A tyrosine on a helix, surrounded by leucines and acidic side chains, marks this site on an archaeal SUF system NifU family Fe-S cluster assembly protein. The binder is a nanobody, numbered sequentially along its chain. All structures and binding effects here are predicted by computation, not measured at the bench.

Target sequence: MSEQDQLTEEQEIYKENIIDHYKNPHNKCKLKNSTHTEKGINPMCGDHIVIYLHVTNDTITDVSFEGDGCAISQASISLLTDAIKGKKVTDALKLTESDIYELLGIPISHTRRKCALLSLTTLKKALE

Starting nanobody: EVQLVESGGGLVQAGGSLRLSCVASGIPINRYAPAWYRQPPGNERDWVATIANRLILYADSVKGRFTVSRDNAKNTLYLQMNSLEPEDTATYYCWDQYGRIWGQGTLVTVSS

In silico complex, binder last:
Amino acid sequence: MSEQDQLTEEQEIYKENIIDHYKNPHNKCKLKNSTHTEKGINPMCGDHIVIYLHVTNDTITDVSFEGDGCAISQASISLLTDAIKGKKVTDALKLTESDIYELLGIPISHTRRKCALLSLTTLKKALE
Amino acid sequence: EVQLVESGGGLVQAGGSLRLSCVASGIPINRYAPAWYRQPPGNERDWVATIANRLILYADSVKGRFTVSRDNAKNTLYLQMNSLEPEDTATYYCWDQYGRIWGQGTLVTVSS
């Protein structure tokens, strides 16, 4: 459970990375020549994303996204797209909810779980 | 200017260990999500490991044998390679997914 009254020094770094990814997202653009495209929506918060992938020989050779939403949902997809670029589809499909929490690096409250995980659920749908 | 410089490669016998280093310049280590790749002779680059915030991922072929870590004070990433086998022979590259920058590589040769 997230308790933000006293972040560790390392968690402060991860929080700053989240803010940076929210304000200056990586890979936020439409991907020309995508091979896979998937839309994800969190209707409770109004978060929405579109993931674009270019997959060649079981390798994710390029990835991008578009969307809007809360800081956690947008930073999550920005960080995730960095983490999966150049990876095998089979490796990306093995990612878990716990991996997304580790990617964000700070405690995620129960009410923020759907925001945090929109990226992963959308990615897995895109690769199915 | 952003640079990544790998070091620590060399010749080692099967079963041995090596520790690779990747020194980053021009960008703090805490803002980049680096990966290790390797290119066996005559083959394409293969992904080895990634560290991004707290997330650490390994290719199946190296799980349990290789460990990636970082040292913020030295702005350096490490790859500890244990139980090396001849199939691990490759030039190892550090790659920054944020900046899309490769290092020059360091050669690891594992003899039987």

Each trial alters the incumbent, the best nanobody so far, and is compared with it.

## Trial 1

Q: What does p.Gln97Glu do in CDR3?

A: The modelled interaction gets stronger, and the change is kept. Glu97 still touches target Asp82 and adds a salt bridge to target Lys85, which apparently outweighs bringing two acids together.

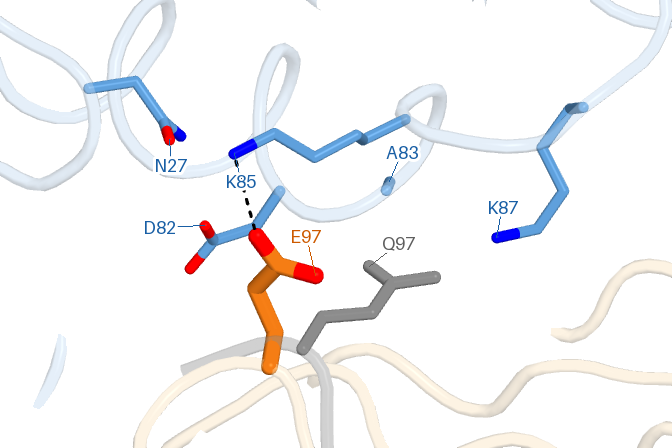
The p.Gln97Glu change, old side chain gray and new orange, with target Asp82, Lys85 and Lys87 in blue. Throughout, dashed lines are the polar contacts of just the one model drawn; the discussion ignores those that don't recur across predictions.

## Trial 2

Q: How does p.Arg31Gln/p.Leu57Ile/p.Glu97Asp fare?

A: It is predicted to destabilize the complex greatly. The original residues meet target Asn17, Leu95 and Lys85, respectively. The variant cannot be placed reliably, so contacts cannot identify the cause.

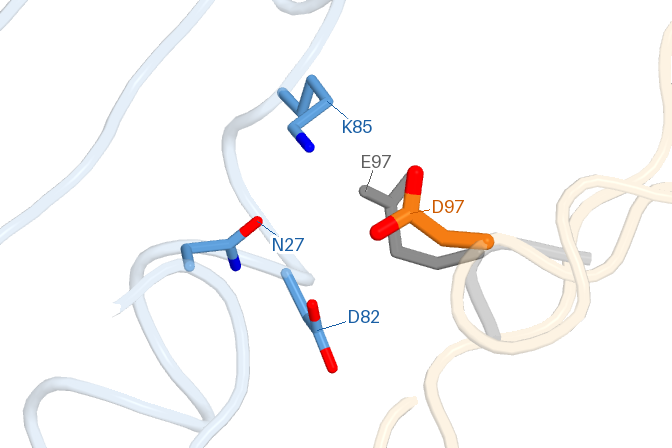
The p.Glu97Asp change beside target Asn27, Asp82 and Lys85.

## Trial 3

Q: What follows from p.Asn53Lys/p.Arg54Tyr/p.Leu55His in CDR2?

A: The modelled interaction gets much weaker. The incumbent's loop hydrogen-bonds to the backbone of target Glu102 and Leu103. The new side chains may spoil that fit, but no trustworthy pose emerges to show how.

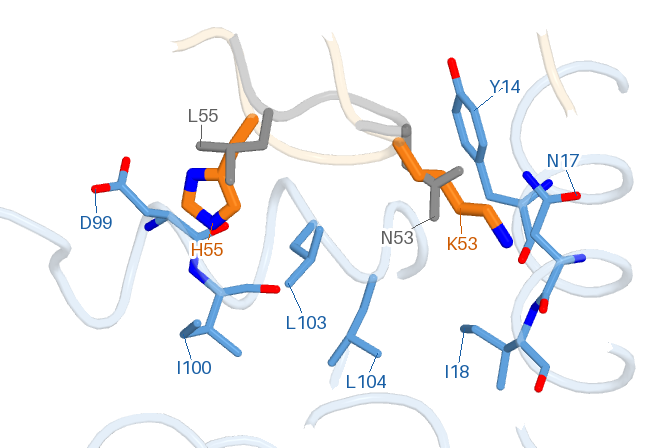
Overlaid on the earlier pose, p.Asn53Lys/p.Leu55His near target Tyr14, Asp99 and Leu103.

## Trial 4

Q: What happens with p.Ala52Ile in CDR2?

A: It is predicted to stabilize the complex and joins the incumbent. Alanine only grazes the target, whereas isoleucine rests against target Asp82, Ala83 and Leu103, plausibly filling spare space. Binder Tyr98 also gains contacts, while CDR1 loses some.

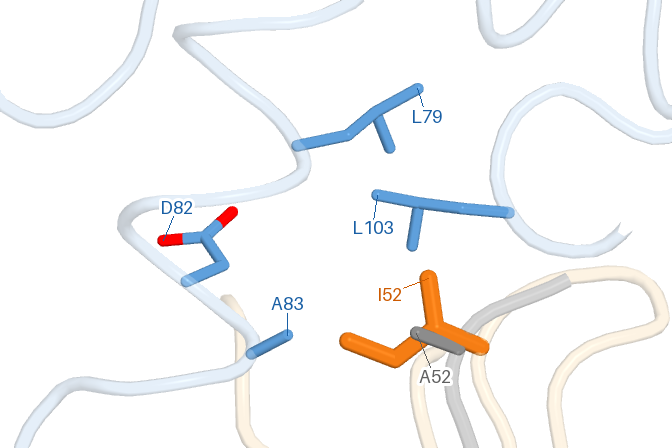
The p.Ala52Ile change among target Leu79, Asp82, Ala83 and Leu103.

## Trial 5

Q: How does p.Glu97Pro compare?

A: The modelled interaction gets weaker. Glu97, now paired with target Lys87, gives up that salt bridge for proline's contact with target Asp82. Binder Leu55 and Tyr98 lose contacts too, which may add to the cost.

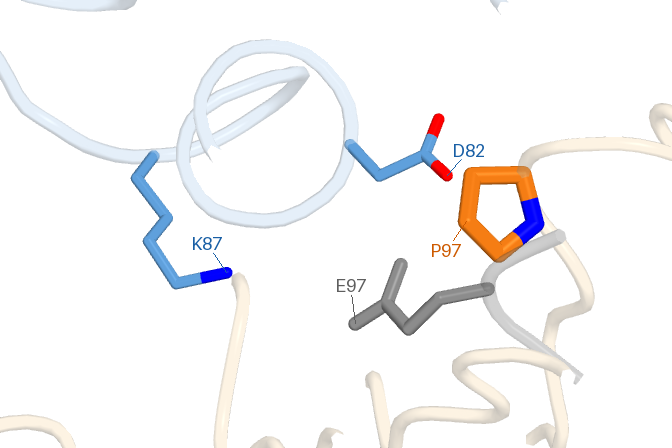
The p.Glu97Pro change with target Asp82 and Lys87.

## Trial 6

Q: What is the effect of p.Leu55Lys in CDR2?

A: Severe destabilization is predicted, with no dependable pose. Leucine lies against target Asp99, Glu102 and Leu103. Despite the acids, this spot seems to favor nonpolar packing over a positive charge.

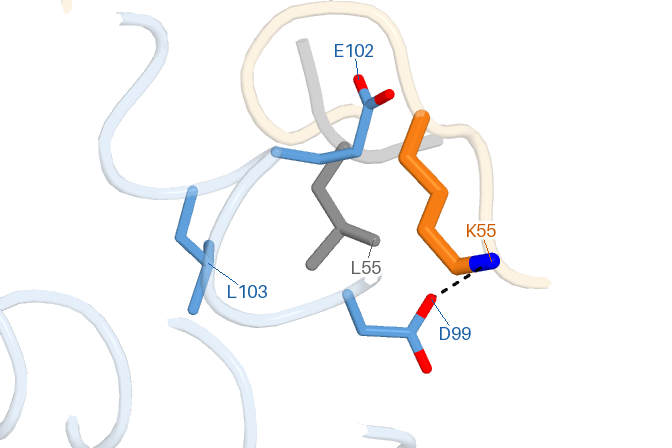
The p.Leu55Lys change near target Asp99, Glu102 and Leu103.

## Trial 7

Q: What does p.Asn30Ile do in CDR1?

A: The modelled interaction is about the same, so the incumbent stays. Isoleucine keeps contact with target Ile13 and reaches Tyr14, but loses target Glu16 and a backbone hydrogen bond to target Asn17. The trades appear to cancel.

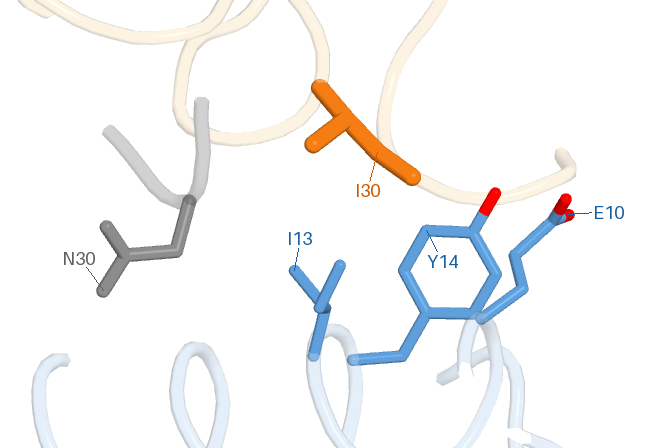
The p.Asn30Ile change by target Ile13 and Tyr14, with the old binder overlaid on the new pose.

## Trial 8

Q: Where does p.Ile29Leu/p.Asn53Gly/p.Arg100Gly lead?

A: To a far weaker modelled interaction. Leu29 and Gly100 make no lasting contact. Gly53 hydrogen-bonds through its backbone to target Tyr14 but lacks asparagine's bonds to target Asn17 and Leu103. This trial cannot separate the three effects.

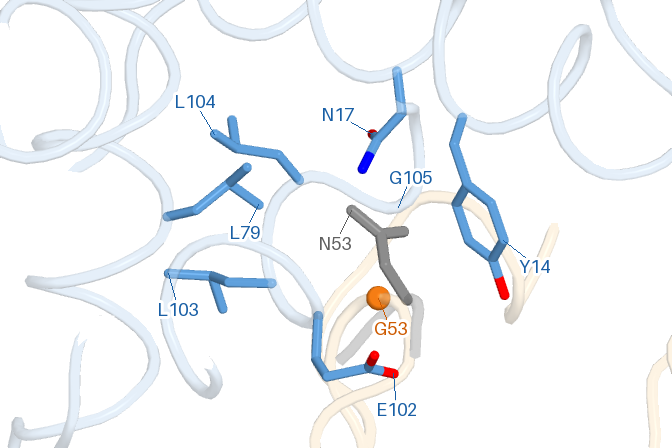
The p.Asn53Gly change amid target Tyr14, Asn17 and Leu103.

## Trial 9

Q: What about p.Asn53Gly alone?

A: It is predicted to destabilize the complex sharply. Asparagine sits against target Tyr14 and Leu103, hydrogen-bonding to target Asn17 and the Leu103 backbone. Glycine merely skims this surface, probably leaving a gap and unsatisfied polar groups.

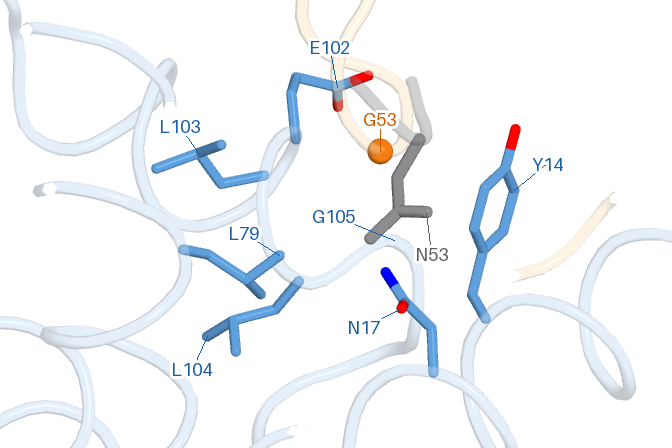
The p.Asn53Gly change with target Tyr14, Asn17, Glu102 and Leu103.

## Trial 10

Q: How does the framework change p.Leu57Val fare?

A: The modelled interaction gets much weaker. Leucine presses on target Leu95, which the shorter valine scarcely reaches, and binder Leu55 loses its backbone bond to target Glu102. That hydrophobic contact may brace CDR2.

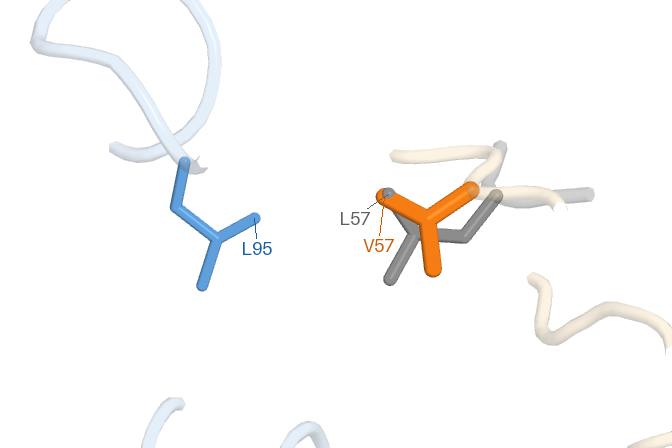
The p.Leu57Val change beside target Leu95.

## Trial 11

Q: What comes of p.Arg31Leu/p.Asn53Thr/p.Leu57Ile?

A: The combination is predicted to destabilize the complex. Leu31 exchanges a salt bridge to target Asp20 for packing around target Tyr14. Thr53 bonds to the target backbone but misses target Asn17, and Ile57 only brushes target Leu95. Any of these losses could contribute.

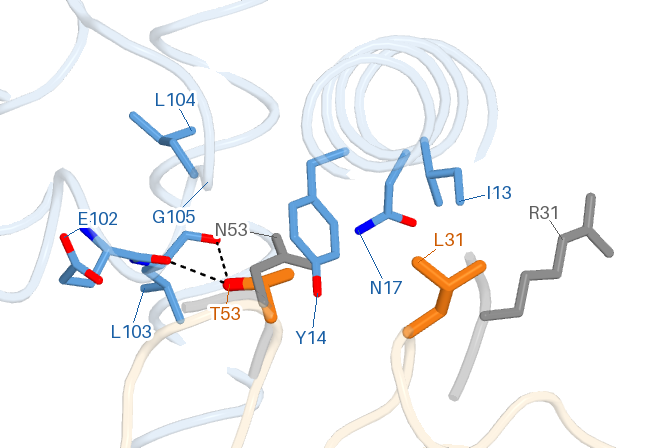
The p.Arg31Leu/p.Asn53Thr changes near target Ile13, Tyr14, Asn17 and Leu103.

## Trial 12

Q: What does p.Asn30Asp/p.Arg54Asp/p.Leu57Asn do?

A: The modelled interaction weakens greatly, leaving no credible pose. The new acids may repel target Glu16 and Glu102, the latter Arg54's salt-bridge partner, while polar Asn57 probably suits target Leu95 poorly.

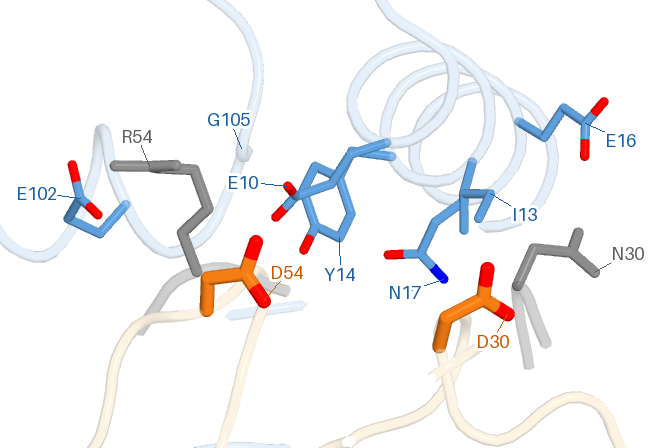
Overlaid on the earlier pose, p.Asn30Asp/p.Arg54Asp near target Tyr14, Glu16 and Glu102.

## Trial 13

Q: How does p.Asn30Ile/p.Pro34Leu/p.Glu97Pro compare?

A: It is predicted to stabilize the complex greatly and becomes the incumbent. Ile30 lies against target Ile13 and Tyr14, this time keeping the backbone bond to target Asn17. Pro97 trades the salt bridge with target Lys87 for packing against target Asp82 and Lys85, plus a backbone hydrogen bond to the latter.

Position 34 makes no steady target contact before or after. Since neither other change helps alone, Leu34 may reshape the binder, or the changes may cooperate; the contacts do not settle which.

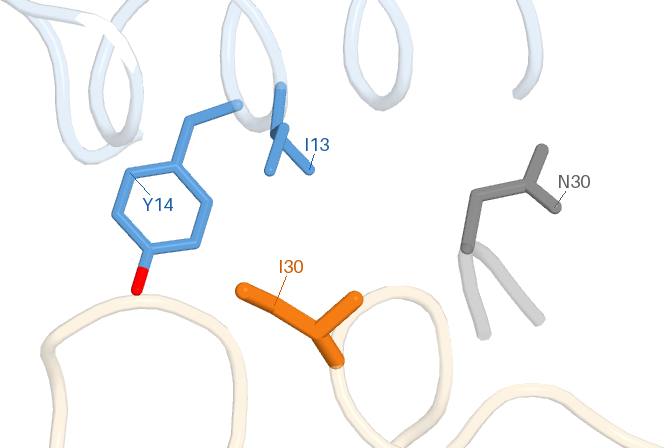
The p.Asn30Ile change beside target Ile13 and Tyr14, with the old binder overlaid on the new pose.

## Trial 14

Q: What follows from p.Arg31Asn/p.Arg54Ser/p.Arg100Leu?

A: The modelled interaction gets far weaker, and the binder's placement becomes uncertain. These arginines form salt bridges with target Glu16, Glu102 and Asp62, respectively, so losing them together plausibly removes much of the charge complementarity.

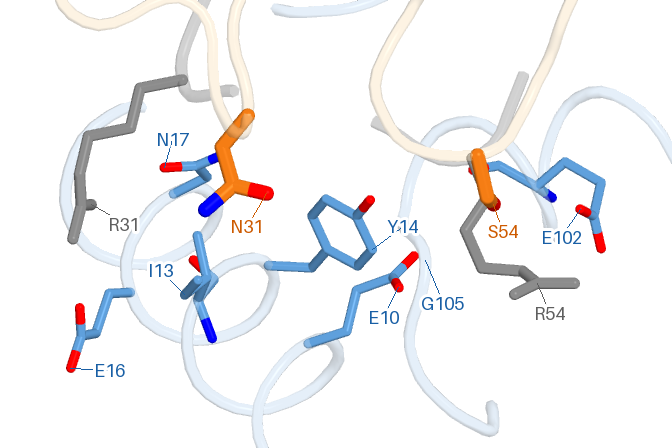
Overlaid on the earlier pose, p.Arg31Asn/p.Arg54Ser near target Glu16, Asn17 and Glu102.

## Trial 15

Q: What happens with p.Arg54Tyr alone?

A: Predicted stability is essentially unchanged, and the incumbent stays. Tyrosine loses the salt bridge to target Glu102 but keeps the backbone bond and adds contact with target Glu10 and Gln11. Broader packing may compensate for the missing charge.

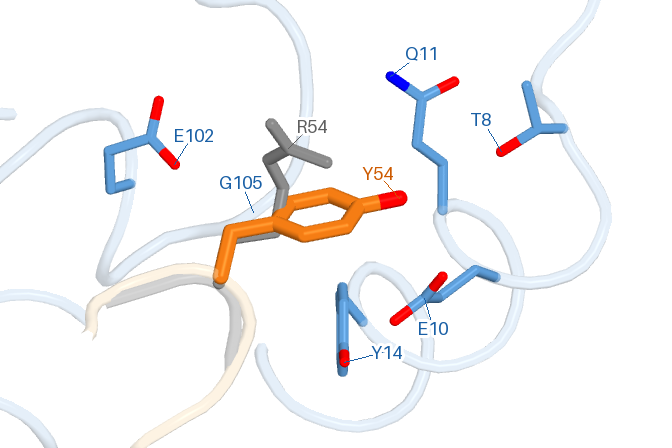
The p.Arg54Tyr change among target Glu10, Gln11, Tyr14 and Glu102.

## Trial 16

Q: How does p.Asn53Asp/p.Arg54Thr/p.Pro97Gly fare?

A: It is predicted to destabilize the complex severely, with no reliable pose to inspect. Aspartate cannot donate asparagine's hydrogen bond to the target Leu103 backbone, threonine lacks arginine's reach, and glycine may loosen CDR3. Each is a possible cause.

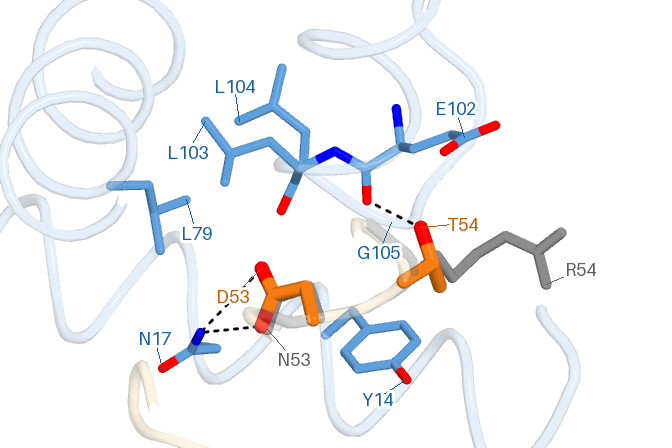
The p.Asn53Asp/p.Arg54Thr changes near target Tyr14, Asn17, Glu102 and Leu103.

## The design and its lessons

The best design carries p.Asn30Ile/p.Pro34Leu/p.Ala52Ile/p.Gln97Pro, and its modelled interaction is far stronger than the starting nanobody's.

Final sequence: EVQLVESGGGLVQAGGSLRLSCVASGIPIIRYALAWYRQPPGNERDWVATIINRLILYADSVKGRFTVSRDNAKNTLYLQMNSLEPEDTATYYCWDPYGRIWGQGTLVTVSS

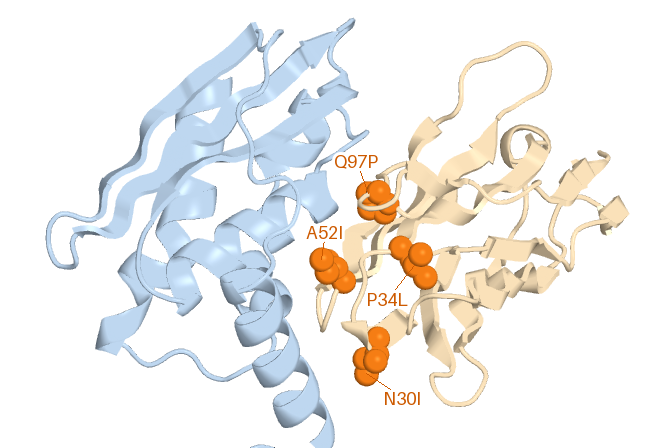
The final complex, target pale blue and binder pale orange, with side chains that differ from the start as orange spheres.

The predictions favor a binder whose CDR2 fits closely against target Tyr14, Glu102 and Leu103. That means hydrophobic bulk at binder position 52, hydrogen-bonding asparagine at 53, a large side chain such as arginine or tyrosine at 54, and leucine at 55. Binder Leu57 extends this patch to target Leu95.

Around that core, they favor binder Ile30, Leu34 and Pro97 as a set; without the other two, glutamate does better than proline at 97. On the binder, they argue against glycine at 53, lysine at 55 and valine at 57. Less certainly, because the evidence comes from combined changes, they also argue against adding acids opposite target Glu16 and Glu102 or removing the binder's arginines at 31, 54 and 100 together.